Side-chain replacements in a nanobody against a bacterial MBL fold metallo-hydrolase

An aspartate sat beside a phenylalanine in a loop near the start of the target chain, offering a charged hydrogen-bond acceptor right next to an aromatic surface. The target was a bacterial metallo-hydrolase of the metallo-β-lactamase (MBL) fold, and the binder was a nanobody of 117 residues. All structures and outcomes described here came from computation, not from experiment.

Target sequence: MLIECLPTGMFDSNCYIVYNNNEGIIIDAGVSTEEVMKVLDEKKIKIKYIVLTHVHIDHICHVDELREKTGAEVLVHENDSKKLLDPGLNGSGLYGQRMSFKAADRVLKDGDEISAGGINFEIIHTPGHSSGCICIKAENRLFTGDTLFKMARGRTDLGDGDEEEILFSIRNKLMTLDEKTIVYPGHGPATTIGAEKAYH

Starting nanobody: QVQLQESGGGLVQPGGSLRLSCAASGSISSNYIRGWYRQAPGKQREPVAISSFRGNTVYAEPVKGRFTISRDNAQNKVYLQMNSLKPEDTAVYYCWLGSYASPPESWGQGTQVTVSS

Co-folded model of the target and the binder:
Amino acid sequence: MLIECLPTGMFDSNCYIVYNNNEGIIIDAGVSTEEVMKVLDEKKIKIKYIVLTHVHIDHICHVDELREKTGAEVLVHENDSKKLLDPGLNGSGLYGQRMSFKAADRVLKDGDEISAGGINFEIIHTPGHSSGCICIKAENRLFTGDTLFKMARGRTDLGDGDEEEILFSIRNKLMTLDEKTIVYPGHGPATTIGAEKAYH
Amino acid sequence: QVQLQESGGGLVQPGGSLRLSCAASGSISSNYIRGWYRQAPGKQREPVAISSFRGNTVYAEPVKGRFTISRDNAQNKVYLQMNSLKPEDTAVYYCWLGSYASPPESWGQGTQVTVSS
Repeated sequence: MLIECLPTGMFDSNCYIVYNNNEGIIIDAGVSTEEVMKVLDEKKIKIKYIVLTHVHIDHICHVDELREKTGAEVLVHENDSKKLLDPGLNGSGLYGQRMSFKAADRVLKDGDEISAGGINFEIIHTPGHSSGCICIKAENRLFTGDTLFKMARGRTDLGDGDEEEILFSIRNKLMTLDEKTIVYPGHGPATTIGAEKAYH
Repeated sequence: QVQLQESGGGLVQPGGSLRLSCAASGSISSNYIRGWYRQAPGKQREPVAISSFRGNTVYAEPVKGRFTISRDNAQNKVYLQMNSLKPEDTAVYYCWLGSYASPPESWGQGTQVTVSS
């Protein structure tokens, strides 16, 4: 399993390309389509899914263009799915942008599994930063979006965020994972579950 | 908590220019986005321009092409160059720090910008 991190998205969000055997997924769509396509073309990667960790503008702003260029299916948790169409719910209106995006091709639920390039991806519903936040687990790797960061957690004061929910998600769903699990957050540097247990 | 202080507001004629400056009391870490909001009389506070630590920018539609945000990370400063000013740009302008993490934000005290003939 190979991972490309593009940390150049809107608000310095991370876009991850996770692949094996020239087939993979994209996690979040905050990085310009031009930059993403350069990596895909250089490494000869076909994208099966674009998986959105949550529907906030800095993680979705290029999703429609990227879907068109890659032909990938867009996947999002059912609780965030309707937010794509609504500038008030996707956060674009908060930052002087009024953007609406096409519906997801498929909605996800807790415990769902998807596969690409022979990699199995497990969906973990981790509400709190938004009601539809997910983490994505593959092997010993965890993509946490804006739920868990290195020495921090997602803000809960926007939209349908909830402080008690994010703390429950982190404590009960993430901190119980193998301590050697590598965490790839939606912003900033990687960490491990073991390192974060000391702070959460 | 980082404290923010704006300067550079004032009275200007339509078509004129102003440059706003915001000084932070300490380092603005890489997990903050920074920018400017404004509030006109009788209206809600609205975003104007936002810059990430890496310099990726977002502008509100009414100011696109006329306003330019910049930052000096080493000096803990944020700037707003406002060109081609219009009467509808009249507002109190607030410096702002936001974060994707908790705690989420800090606000300056505001500086008045008035565009009038």

Residues were numbered sequentially along each chain, without an antibody numbering scheme. In the starting model, the nanobody's CDR2 lay along target Pro7 to Asp12, the loop bearing that aspartate, and reached target Tyr95 and Gln97. Ile33 of CDR1 rested on target Phe11, and framework Pro47 on target Leu94 and Tyr95. CDR3 covered a second patch, made of target Phe149, His187 and the stretch from Arg153 to Asp157. Each step altered the running best and was compared with it.

Step 1. Tyr100Arg and Ala101Leu, made together in CDR3, ranked far lower than the starting design. Tyr100 had laid its ring against target Phe149 and His187 while its backbone hydrogen-bonded to that of target Arg155, and Ala101 had also touched Phe149. The variant could not be placed reliably on the target, so its contacts were unknown. Trading a ring for a flexible cation near Arg155 may have been costly, as may the added bulk of leucine, but the effects could not be separated. Neither replacement was kept.

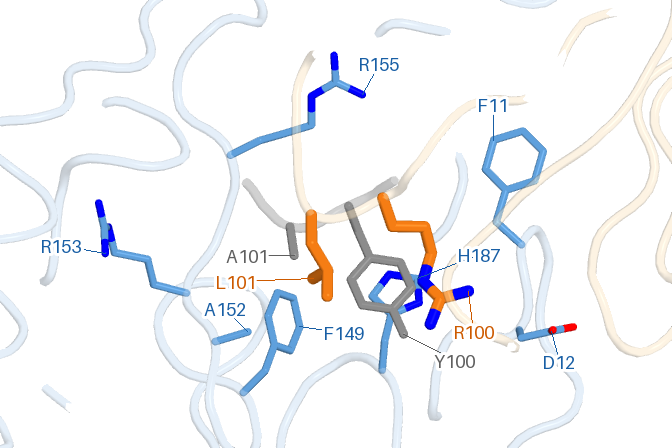
Tyr100Arg and Ala101Leu near target Phe149, Arg155 and His187, with old side chains in gray, new ones in orange and target residues in blue. These views use one predicted model apiece and draw its polar contacts as dashes; the description keeps to bonds found in a majority of the models.

Step 2. Ser102Glu, in CDR3, was predicted to improve binding. Ser102 had formed a backbone-to-backbone hydrogen bond with target Arg153, whereas Glu102 only grazed target Arg155. A negative side chain could plausibly suit a loop carrying these arginines, but no salt bridge from Glu102 appeared, and the contacts alone did not explain the gain. This variant became the running best.

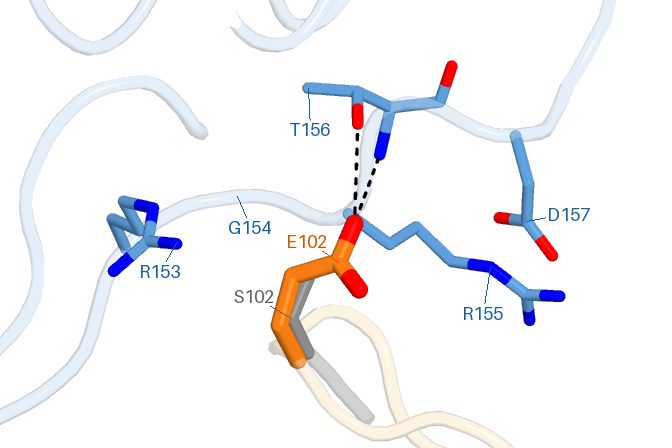
Ser102Glu beside the target loop running from Arg153 to Asp157.

Step 3. With Arg54Gly in CDR2, the modelled interaction got much weaker. In the running best, Arg54 had rested against target Pro7 and Asp12 and donated a hydrogen bond to the Pro7 backbone. Glycine retained only the bond from its own backbone to Asp12. Losing the long side chain's reach to Pro7 may have mattered in this design, and Arg54 stayed.

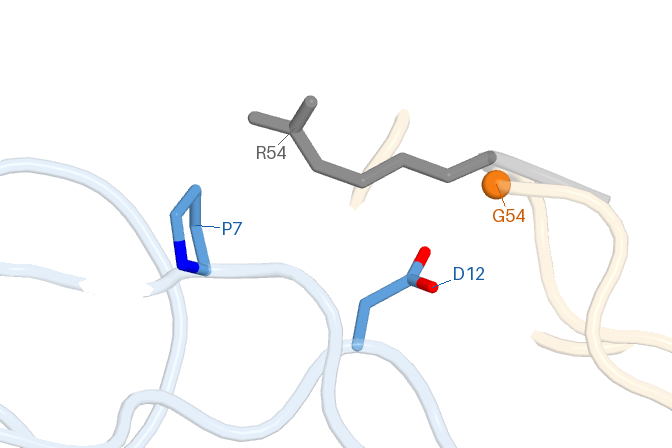
Arg54Gly next to target Pro7 and Asp12.

Step 4. Ser99Asp, in CDR3, ranked far below the running best. Ser99 had hydrogen-bonded to target Arg155 through its backbone, and the aspartate variant gave no trustworthy bound arrangement. Since aspartate could in principle make the same bond, the old contact did not account for the drop. The carboxylate perhaps disturbed the shape of CDR3, and a nearby target arginine was evidently no guarantee that an acid would fit. Serine was retained.

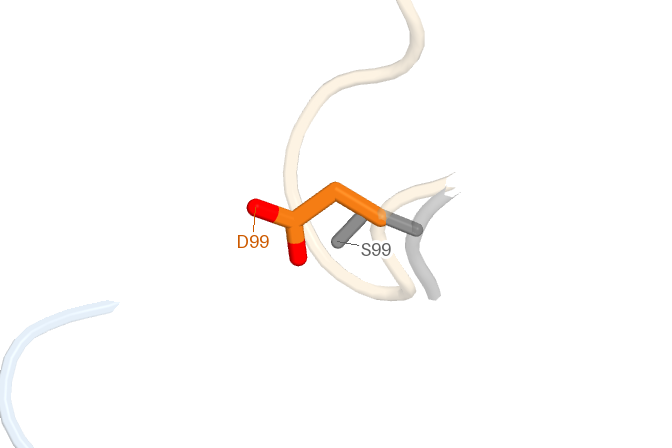
Ser99Asp, with no target residue close enough to be drawn.

Step 5. The pair Ser52Tyr in CDR2 and Tyr100Thr in CDR3 was predicted to impair binding severely. Ser52 had fitted against target Phe11 and Asp12, with a hydrogen bond to the latter, while Tyr100 had covered target Phe149 and His187. How the variant would sit on the target was left uncertain. Tyrosine may have been too large for the serine's place, and threonine too short to stand in for a ring. Both patches had been altered at once, so neither replacement could be singled out, and both were dropped.

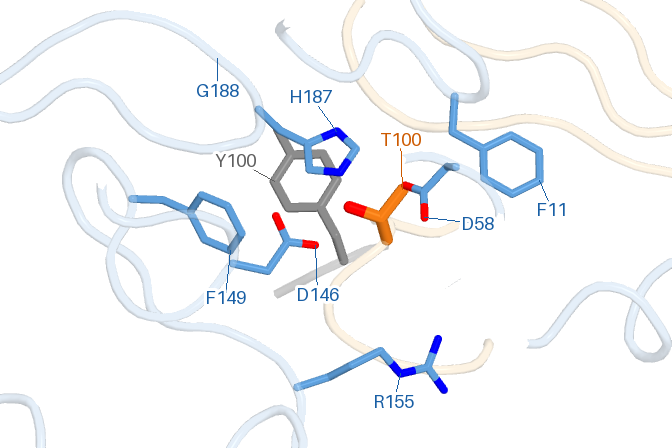
Tyr100Thr, with the variant laid onto the earlier design's pose, near target Phe11, Phe149, Arg155 and His187.

Step 6. Asn56Thr with Tyr59Arg, both in CDR2, weakened the modelled interaction. The amide of Asn56 had linked the backbone of target Gly9 and the side chain of target Asp12 by hydrogen bonds. The shorter Thr56 bonded to the backbone of target Phe11 instead. Arg59 preserved the backbone hydrogen bond that Tyr59 had made to target Gln97. The visible change therefore lay at position 56, although a cost from Arg59 could not be excluded. The running best was unchanged.

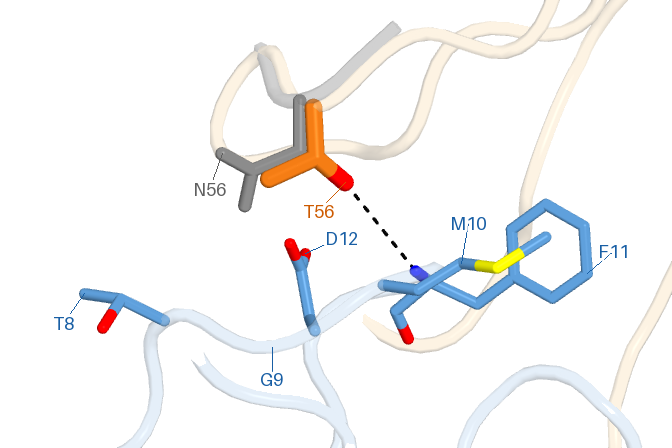
Asn56Thr beside target Gly9, Met10, Phe11 and Asp12.

Step 7. Ile33Leu in CDR1 and Pro103Asn in CDR3 together ranked higher. Leucine lay against target Phe11, as isoleucine had, keeping a hydrocarbon side chain on the aromatic ring. Neither proline nor asparagine at position 103 held a steady contact with the target. Elsewhere, the nanobody's Glu102 settled against target Arg153, and its Ile50 came away from Phe11. A different fit at Phe11 or a less constrained CDR3 could have been responsible, and neither replacement was tried alone. Both were carried forward.

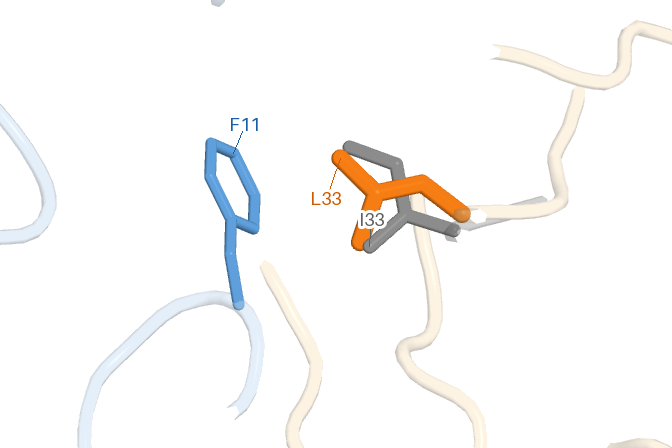
Ile33Leu against target Phe11.

Step 8. Predicted binding was impaired by Leu33Gln in CDR1 combined with Arg54Ser in CDR2. Gln33 still touched target Phe11, but brought a polar amide to a nonpolar surface. Ser54 kept the backbone bond to target Asp12 and added one from its hydroxyl, while giving up the arginine's packing and its hydrogen bond to target Pro7. The neighbouring Phe53 of the nanobody also lost its backbone bond to Asp12. The new hydrogen bond apparently did not offset these changes, and the pair was discarded.

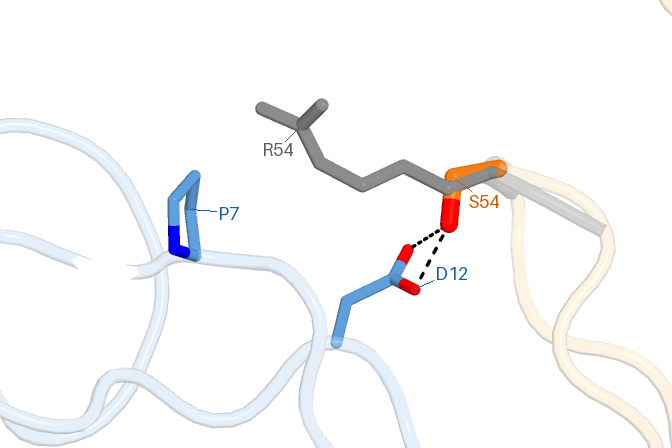
Arg54Ser near target Pro7 and Asp12.

Step 9. Val58Trp, in CDR2, ranked much lower. Val58 had nestled among target Met10, Phe11 and Gln97, whereas tryptophan left all of them and leaned on target Tyr95. The nanobody's Ile50 regained contact with Phe11, and its Arg54 lost the hydrogen bond to the target Pro7 backbone. The indole was probably too large for the valine's niche and may have shifted CDR2. Valine remained.

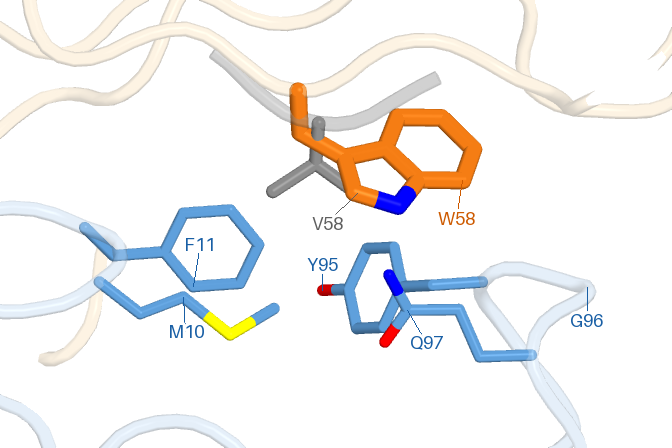
Val58Trp among target Met10, Phe11, Tyr95, Gly96 and Gln97.

Step 10. Val58Phe, at the same position, made the modelled interaction far weaker. Phenylalanine kept the contacts with target Met10, Phe11 and Gln97 and added target Tyr95. In the nanobody, Ile50 returned to Phe11 and Glu61 reached Gln97, but Arg54 again lost its bond to target Pro7. Touching more of the target thus brought no benefit. Together with step 9, this suggested that a compact side chain suited the space better than an aromatic one, and Val58 was left in place.

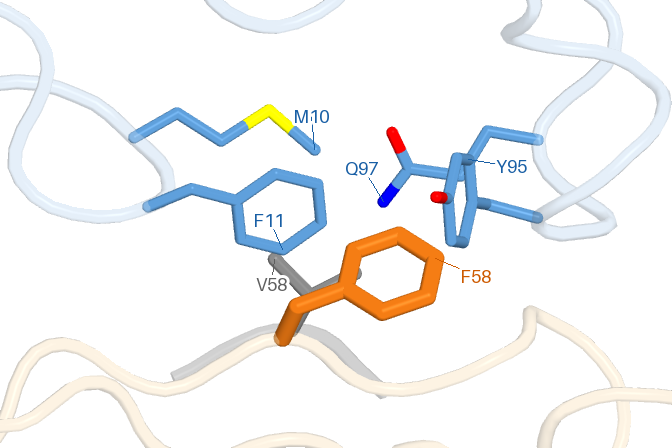
Val58Phe among target Met10, Phe11, Tyr95 and Gln97.

Step 11. Phe53Val, in CDR2, ranked lower than the running best. Both residues engaged the target only through a backbone hydrogen bond to Asp12, and the sole other difference was that the nanobody's Ile50 touched target Phe11 again. These contacts did not explain the loss. A β-branched residue may have suited the CDR2 turn less well. Phe53 was kept.

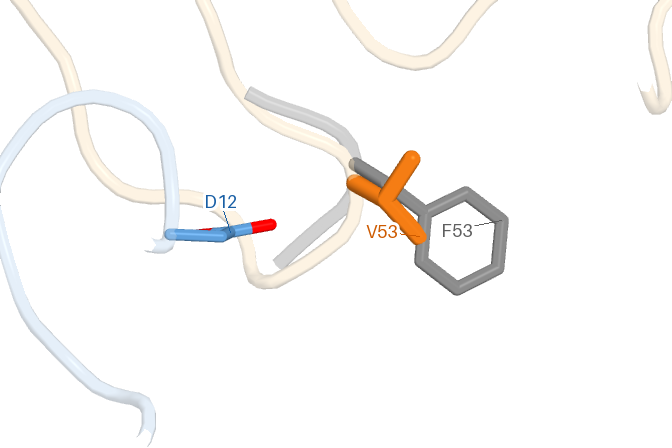
Phe53Val beside target Asp12.

Step 12. The modelled interaction got stronger with Pro104Gly in CDR3. Although Pro104 had touched the target in the starting design, it had no steady contact in the running best. Gly104 formed a backbone hydrogen bond to target Asp157, and the adjacent Asn103 now lay against Asp157 and bonded to the backbone of target Thr156. Meanwhile Glu102 lost its packing against target Arg153, along with a backbone bond to it that had been present in the running best. Glycine has the backbone NH that proline lacks and far more freedom to turn, which likely let the loop settle onto Thr156 and Asp157. The variant became the running best.

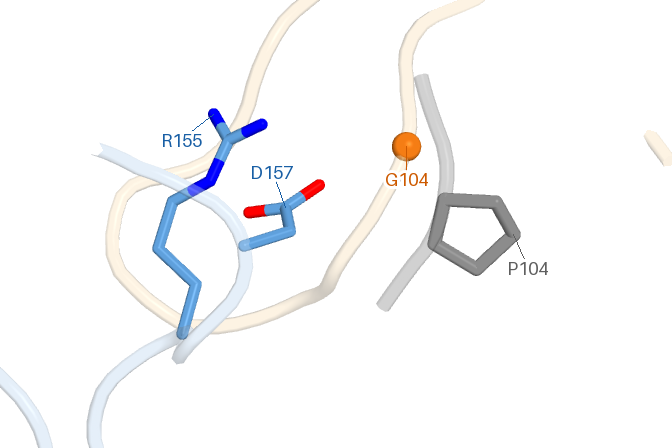
Pro104Gly near target Arg155 and Asp157.

Step 13. Ala101Arg, in CDR3, was predicted to impair binding. Arginine maintained the alanine's contact with target Phe149 and extended to target Ala152, but the salt bridge between the nanobody's Glu105 and target Arg155 disappeared. An extra positive charge close to target Arg153 and Arg155 may have been unfavorable, though the contacts did not establish this. The replacement was not adopted.

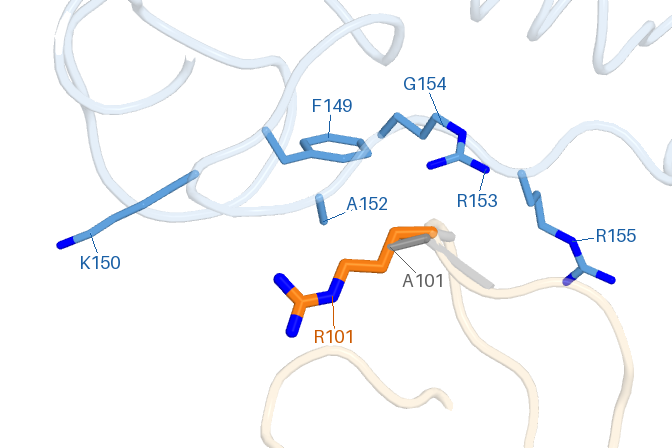
Ala101Arg near target Phe149, Ala152, Arg153 and Arg155.

Step 14. Arg54Gly, made this time on the current running best, left the rank about the same. Glycine again kept the backbone bond to target Asp12 and lost the packing against Pro7 and Asp12. In contrast to step 3, however, Arg54 no longer had a hydrogen bond to the Pro7 backbone to lose. That difference, or the reworked CDR3, might explain why a once costly replacement was now tolerated. With no gain, Arg54 stayed.

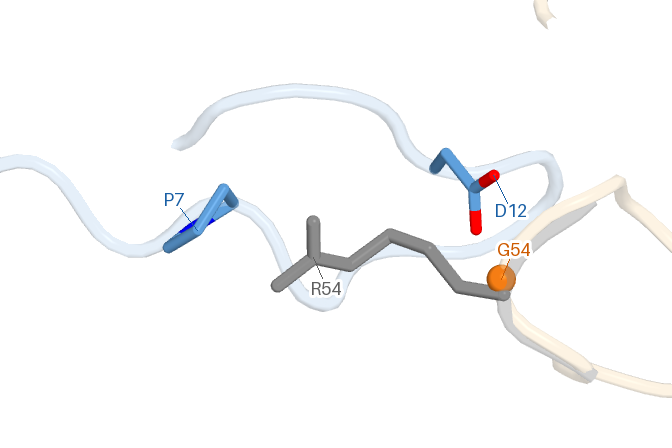
Arg54Gly in the later design, next to target Pro7 and Asp12.

Step 15. Gly98Ala with Ala101Arg, both in CDR3, made little difference to predicted binding. Gly98 had had no steady target contact, and Ala98 just brushed target Arg155. Arg101 lay against target Phe149 and Ala152 as in step 13, and the salt bridge from Glu105 to Arg155 was again absent. Because Ala101Arg alone had ranked lower, the added methyl at position 98 seemed to compensate, although so light a contact hardly showed how. Neither replacement was carried forward.

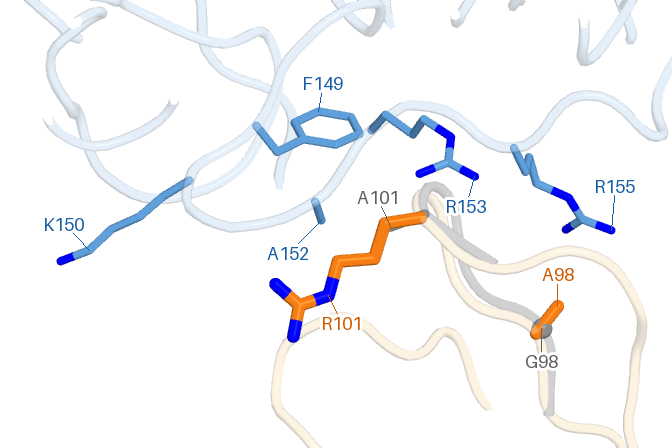
Ala101Arg and Gly98Ala near target Phe149, Ala152, Arg153 and Arg155.

Step 16. Arg34Met, in CDR1, ranked about level with the running best. Neither side chain made steady contact with the target. Even so, the nanobody's Tyr100 lost its backbone bond with target Arg155, and Glu105 lost its salt bridge to the same residue. Position 34 may have influenced CDR3 indirectly, and the unchanged rank suggested that these bonds were not indispensable. Arg34 was retained.

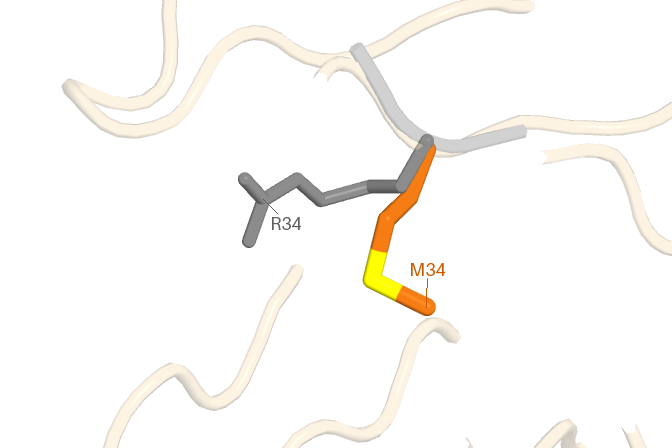
Arg34Met, with no target residue near enough to be drawn.

The best design overall was the one from step 12, carrying Ile33Leu, Ser102Glu, Pro103Asn and Pro104Gly. It ranked far higher than the starting nanobody, and its interface was predicted with confidence.

Final nanobody: QVQLQESGGGLVQPGGSLRLSCAASGSISSNYLRGWYRQAPGKQREPVAISSFRGNTVYAEPVKGRFTISRDNAQNKVYLQMNSLKPEDTAVYYCWLGSYAENGESWGQGTQVTVSS

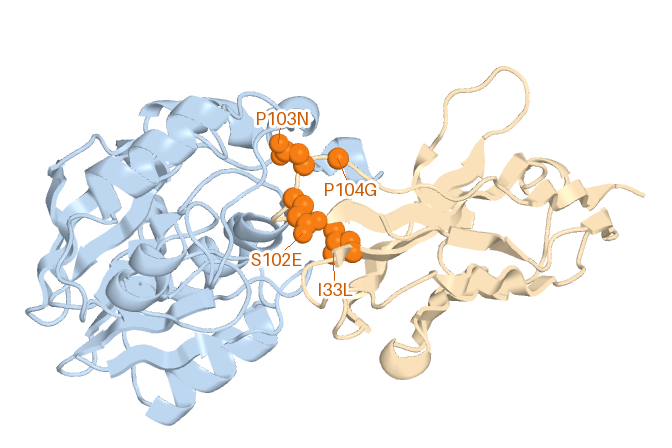
The whole final complex, with the target in pale blue, the nanobody in pale orange and the side chains that differ from the start as orange spheres.

Taken together, the predictions favored a binder that held both patches of this target. At the first, target Asp12 was surrounded by hydrogen bonds from the side chains of the nanobody's Ser52 and Asn56 and the backbones of its residues 53 and 54. The preferred designs had small polar residues at 52 and 56, phenylalanine at 53, an aliphatic residue at 33 against target Phe11, and a compact valine at 58 against target Met10 and Gln97. The value of the Arg54 side chain depended on the rest of the design.

At the second patch, the predictions favored keeping Ser99, an aromatic Tyr100 against target Phe149 and His187, and a small Ala101. They also favored glutamate at 102 and a flexible Asn103 and Gly104, which hydrogen-bonded to target Thr156 and Asp157. The clearest things to avoid were aromatic bulk at 58, aspartate at 99, valine at 53 and arginine introduced alone at 101. Removing the ring at 100, enlarging 52, shortening 56 or making 33 polar also appeared unfavorable, but each was seen only alongside another replacement.